A minibinder against Helicobacter ATP synthase subunit delta

A phenylalanine on one of the target's strands sits at the heart of this site, where both helices and a strand of the starting binder meet it. The target is ATP synthase subunit delta from Helicobacter, possibly just one domain of it, and the binder is a 63-residue miniprotein. Every structure and every verdict on binding here comes from computation, with no experimental measurement behind it.

Target sequence: MEEIIAKKYAHALIQCFKRDELEDLSNLFLQASQAFCVEKFRDMIHSPYMTKMEKKRLLIALFSDDEQVGAFLDLLIENKRIDIIPFVSSILERYLRALDNSYKAILYAPKNLDSSTISNITDSLSAKLGVKLHIEQSSTKVDGIRLAVQDLGIEVSFLKERFFDDLRSHILRSI

Starting binder: MSKKEEIVLILAKAFLKYFAEDEGLSEEEQELYLEAYAKELRKVIKNNKGDEFSVPGAYVKGL

That phenylalanine is the target's Phe158. The binder's first helix runs past it, from the target's Leu125 and Lys128 at one end to Phe163 and Phe164 at the other. The second helix lies against the target's Leu167 and Ile171, and a binder strand pairs with the target strand through Glu155 and Ser157. Each mutant carries one swap in the binder and is compared with the parent sequence, meaning the best design up to that point.

1. L32I leaves the binder likely on par with the parent sequence. Leu32, in the second helix, rests against the target's Ile171, while isoleucine only grazes it. The contact appears to be worth little, and the leucine stays.

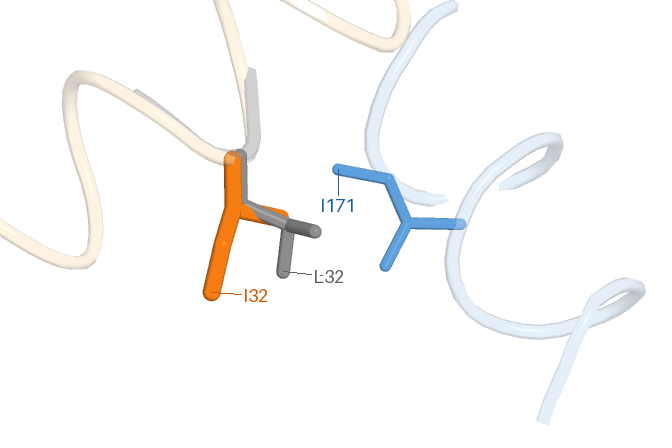
L32I beside the target's Ile171, with the old side chain in gray, the new one in orange and target residues in blue. The close-ups each come from a single predicted structure, whose polar contacts are dashed; a bond that most other predictions lack is treated as absent in the text.

2. As a variant of the parent sequence, I7L is predicted to be a weaker binder. Both side chains pack from the first helix against the target's Leu125, Lys128 and Leu129, so the contacts do not explain the loss. Isoleucine branches closer to the backbone and may simply fit this patch better. Ile7 is retained.

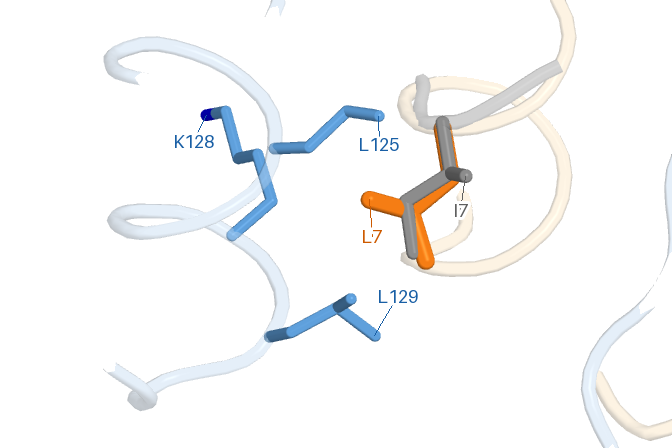
I7L with the target's Leu125, Lys128 and Leu129.

3. The A12R swap is predicted to hurt binding badly. Ala12, in the first helix, sets its methyl group against the target's Phe158. With arginine, the model cannot place the binder reliably, so no new contacts can be described. A long, charged side chain probably has no room in this close, nonpolar spot, and alanine stays.

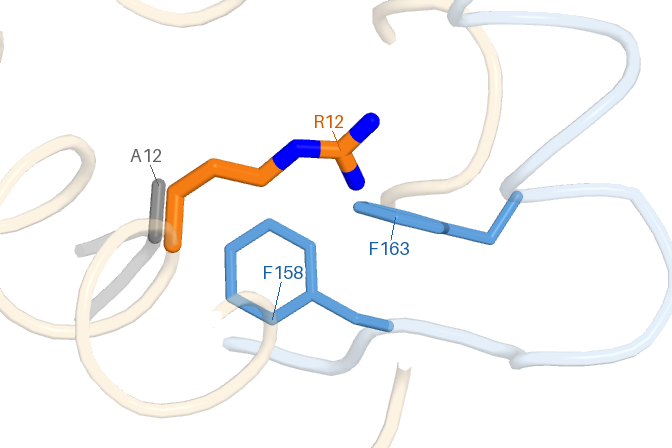
A12R with the target's Phe158 and Phe163.

4. Binding is modelled for A36W, which neither helps nor hurts. Ala36, in the second helix, scarcely reaches the target's Leu167 and Ile171, whereas tryptophan packs on Leu167 and His170. However, the binder's Tyr33 loses the target's Arg168, and its Tyr37 loses Leu167. The gains and losses may cancel, and the swap is dropped.

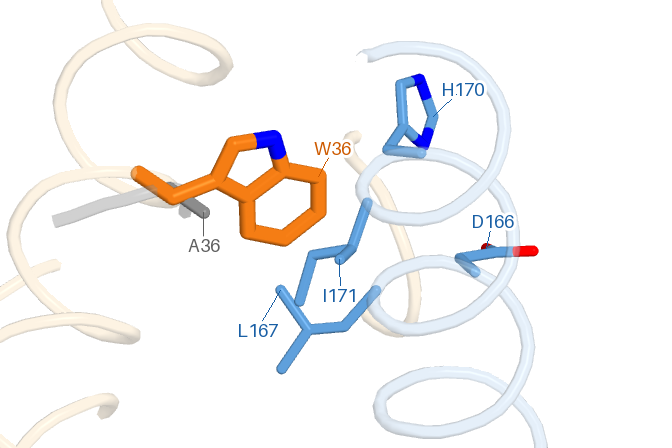
A36W with the target's Asp166, Leu167, His170 and Ile171.

5. With L25F, the binder is likely looser than the parent sequence. Leu25, in the loop between the helices, lies on the target's Phe164. Phenylalanine keeps that contact and adds Leu167, while the binder's Phe19 picks up the target's Ile145. But the binder's Tyr33 comes away from the target's Phe164 and Arg168, suggesting that the new ring displaces a useful neighbor. Leu25 stays.

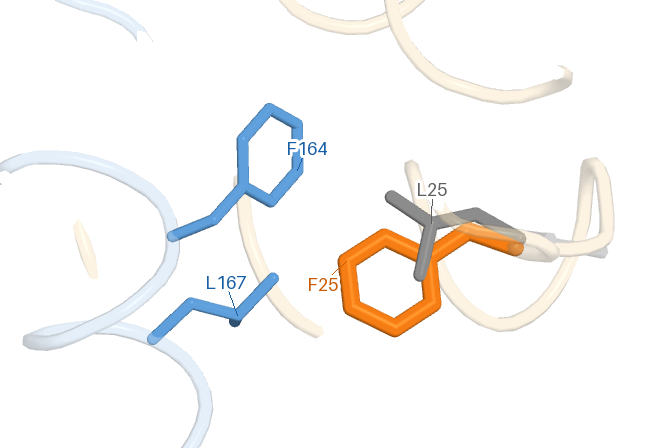
L25F with the target's Phe164 and Leu167.

6. The K3D mutant is expected to bind as well as the parent sequence. Near the start of the first helix, both lysine and aspartate only brush the target's Lys128. Reversing the charge could attract that lysine in principle, but no salt bridge forms, and the swap is not kept.

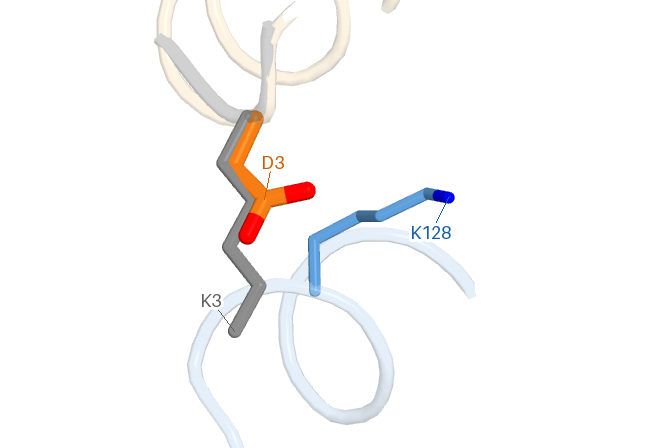
K3D near the target's Lys128.

7. The L16I swap is predicted to help binding. Leucine and isoleucine both pack from the first helix onto the target's Phe163 and Phe164. Elsewhere, the backbone of the binder's Gly57 loses a hydrogen bond to the target's Asp166. These contacts do not account for the gain, though isoleucine's shape may sit better against the rings. This mutant becomes the parent sequence.

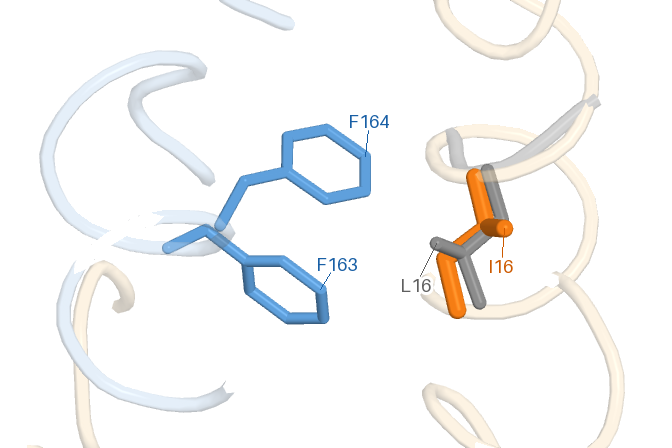
L16I with the target's Phe163 and Phe164.

8. Binding is computed for F15W, which weakens it sharply. Phe15, in the first helix, nests among the target's Ile145, Phe158, Leu159, Lys160, Phe163 and Phe164. Tryptophan gains Gly144 but loses Phe164, and the binder's Phe19 pulls away from the target's Pro110, Asp143 and Gly144. A new salt bridge from the binder's Glu23 to the target's Lys160 does not compensate. The larger ring probably overfills the pocket, and Phe15 stays.

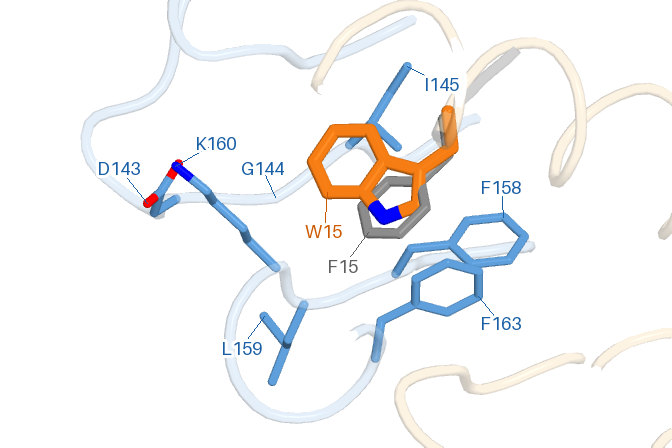
F15W with target residues including Gly144, Ile145, Phe158, Lys160 and Phe163.

9. Y18M makes the binder likely looser than the parent sequence. Tyr18, in the first helix, packs on the target's Pro110, Leu113 and Ile145 and hydrogen-bonds to the backbone of Lys111. Methionine keeps the packing and adds Ala109 and Lys111, but cannot supply that bond. The binder's Ile10 and Leu11 also lose the target's Leu125, so the tyrosine may help seat the whole helix. It is retained.

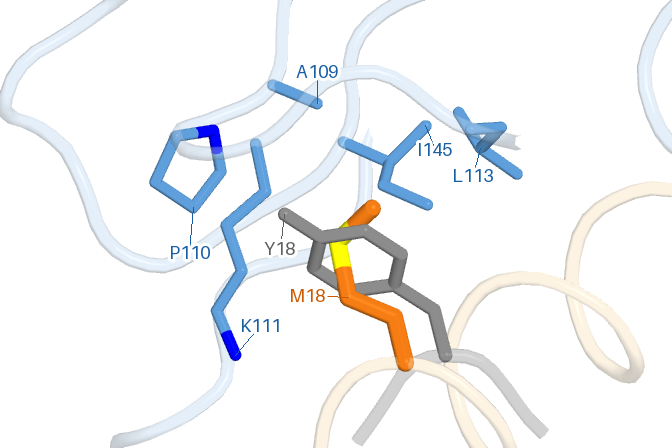
Y18M with the target's Ala109, Pro110, Lys111, Leu113 and Ile145.

10. As a variant of the parent sequence, D22E is predicted to be an equally effective binder. Asp22, late in the first helix, forms a salt bridge with the target's Lys160. Glutamate preserves it and packs on the lysine, but also brings its negative charge close to the target's Asp143. Repulsion may offset the extra packing, and aspartate stays.

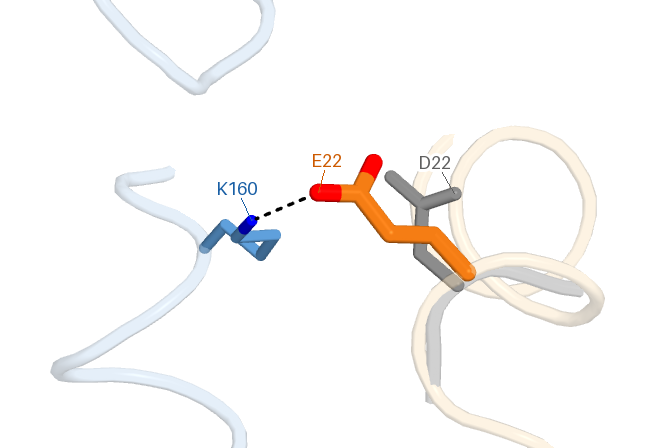
D22E with the target's Lys160.

11. The L32I swap, now on the parent sequence carrying Ile16, is neutral for predicted binding. This time leucine hardly touches the target's Ile171 and isoleucine packs on it, the reverse of mutant 1. Since neither arrangement shifts the outcome, this contact looks marginal. Leu32 remains.

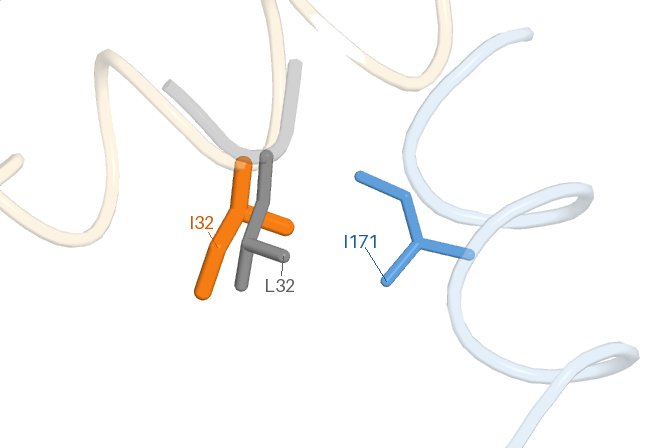
L32I beside the target's Ile171.

12. Binding is modelled for Y18W, which hurts it severely. Tryptophan packs on the target's Pro110, Lys111, Leu113 and Ile145 but, like methionine, lacks the hydrogen bond to the Lys111 backbone. The binder's Ile16 also loses the target's Phe164, although its Glu23 gains a salt bridge with Lys160. The missing hydrogen bond may explain why both replacements fall short, with tryptophan's bulk adding to the cost. Tyr18 stays.

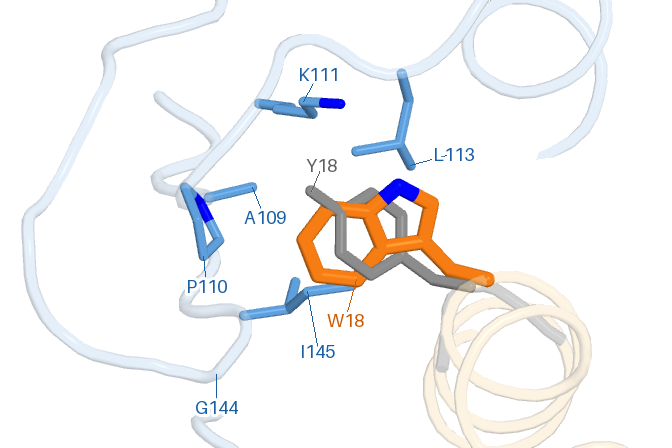
Y18W with target residues including Pro110, Lys111, Leu113 and Ile145.

13. With I10A, the binder is likely looser than the parent sequence. Ile10, in the first helix, covers the target's Ser124 and Leu125, while alanine just skims Ser124. Farther off, the binder's Pro56 gains the target's Leu167 and its Phe19 loses Asp143. Lost hydrophobic packing on Leu125 is the likeliest cause, and isoleucine is kept.

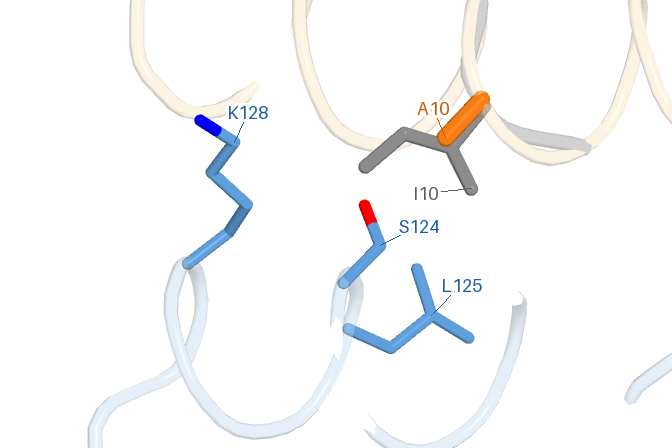
I10A with the target's Ser124, Leu125 and Lys128.

14. The G62Q mutant is predicted to be a weaker binder than the parent sequence. In the tail beyond the binder's pairing strand, both residues make only glancing contact with the target's Gly153 and Ile154. The binder's distant Tyr33 loses the target's Arg168, but the local contacts offer no explanation. The tail may need glycine's backbone freedom, and Gly62 stays.

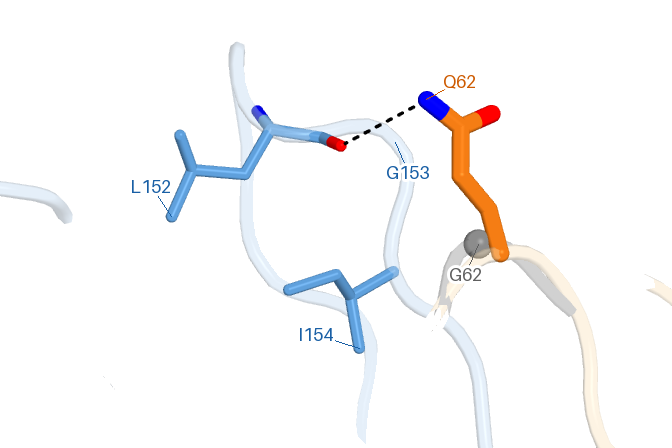
G62Q with the target's Leu152, Gly153 and Ile154.

15. The L11M swap is expected to be neutral for binding. Leu11, in the first helix, packs on the target's Leu125, Leu147, Val156 and Phe158, and methionine keeps all but Leu125. The binder's Tyr59 gains the target's Glu155, while its Pro56 loses Asp166. A flexible hydrophobic chain of similar size seems to serve equally well, so leucine remains.

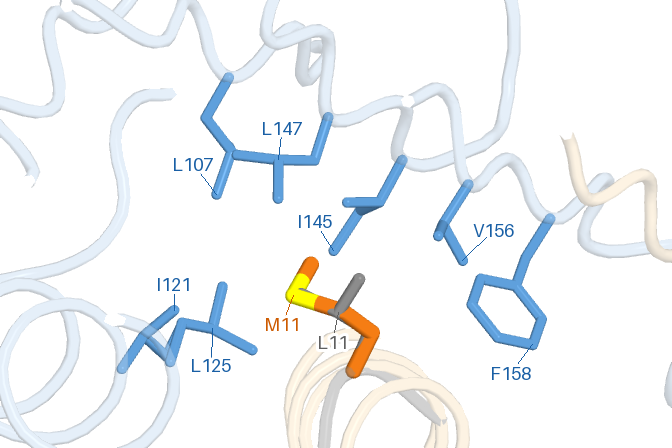
L11M with target residues including Leu125, Leu147, Val156 and Phe158.

16. Binding is computed for P56H, which strengthens it. Pro56, in the loop before the binder's pairing strand, only rests against the target's Asp166. Histidine hydrogen-bonds to that aspartate and packs on Leu167 as well, and the binder's Tyr59 gains the target's Glu155. A ring that offers both a hydrogen-bond donor and a flat face plausibly suits this mixed acidic and nonpolar patch. This mutant becomes the parent sequence.

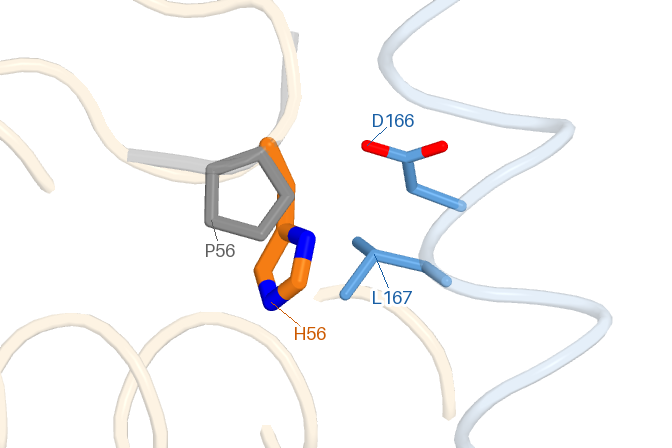
P56H with the target's Asp166 and Leu167.

17. Y37S leaves the binder likely on par with the parent sequence. Tyr37, in the second helix, packs on the target's Phe158, Phe163 and Leu167, whereas serine reaches only Phe163. The contacts do not show why removing the ring costs so little, though other binder residues also cover this surface. Tyrosine is kept.

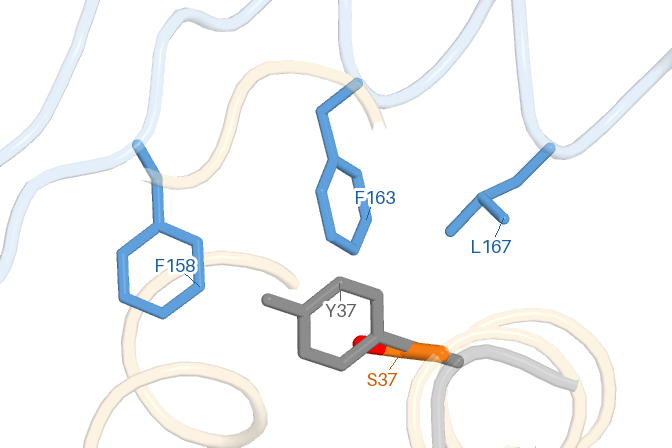
Y37S with the target's Phe158, Phe163 and Leu167.

18. As a variant of the parent sequence, F19H is predicted to bind more weakly. Phe19, in the first helix, spans the target's Pro110, Asp143, Gly144, Lys160 and Phe164. Histidine keeps only Lys160 and Phe164, and the binder's Phe15 trades the target's Leu159 for Gly144. The smaller, more polar ring probably fills this space less well, and Phe19 stays.

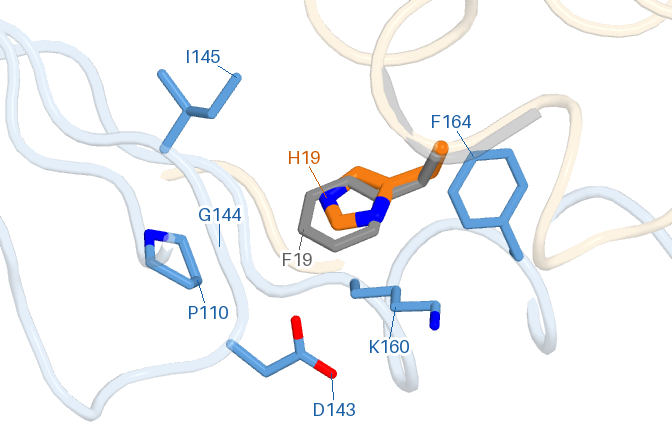
F19H with the target's Pro110, Asp143, Gly144, Ile145, Lys160 and Phe164.

19. The Y18M swap, now on the parent sequence carrying His56, is again predicted to hurt binding. Methionine packs on the target's Ala109, Pro110, Lys111, Leu113 and Ile145 but gives up the hydrogen bond to the Lys111 backbone. As before, the binder's Ile10 and Leu11 lose the target's Leu125, and its Ala14 loses Ile121. The repeat supports an anchoring role for Tyr18, which is retained.

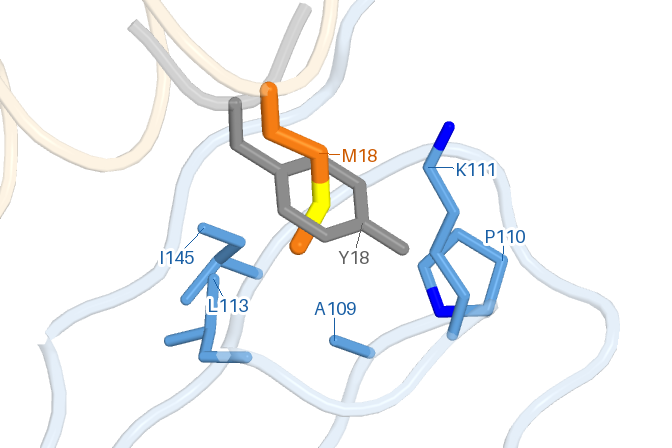
Y18M with the target's Ala109, Pro110, Lys111, Leu113 and Ile145.

The best design overall carries L16I and P56H. It is predicted to bind far better than the starting binder, and its interface is modelled with confidence.

Final binder: MSKKEEIVLILAKAFIKYFAEDEGLSEEEQELYLEAYAKELRKVIKNNKGDEFSVHGAYVKGL

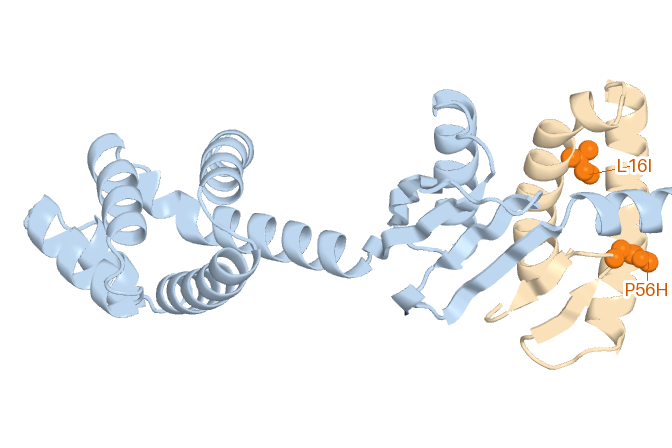
The whole final complex, with the target in pale blue, the binder in pale orange and the side chains that differ from the start as orange spheres.

For this target, the predictions favor a closely fitted, mostly hydrophobic first helix. On the binder, that means isoleucine at 7 and 10 against the target's Leu125, leucine or methionine at 11, and a small alanine at 12 over the target's Phe158. They also favor phenylalanine at binder positions 15 and 19, and isoleucine at 16 against the target's Phe163 and Phe164.

Among polar contacts, they favor the binder's Tyr18 bonded to the target's Lys111 backbone, and its His56 bonded to the target's Asp166. Strand pairing and salt bridges to the target's Lys128, Lys160 and Arg168 persist in the final model, though their worth is not tested separately. Binder positions 3, 22, 32, 36 and 37 tolerate the swaps tried.

The main thing to avoid is extra bulk in the closely packed middle of the binder's first helix, where arginine at 12 and tryptophan at 15 or 18 bring the largest predicted losses. The predictions also disfavor trimming Ile10, making position 19 polar, enlarging Leu25 and replacing Gly62 with glutamine.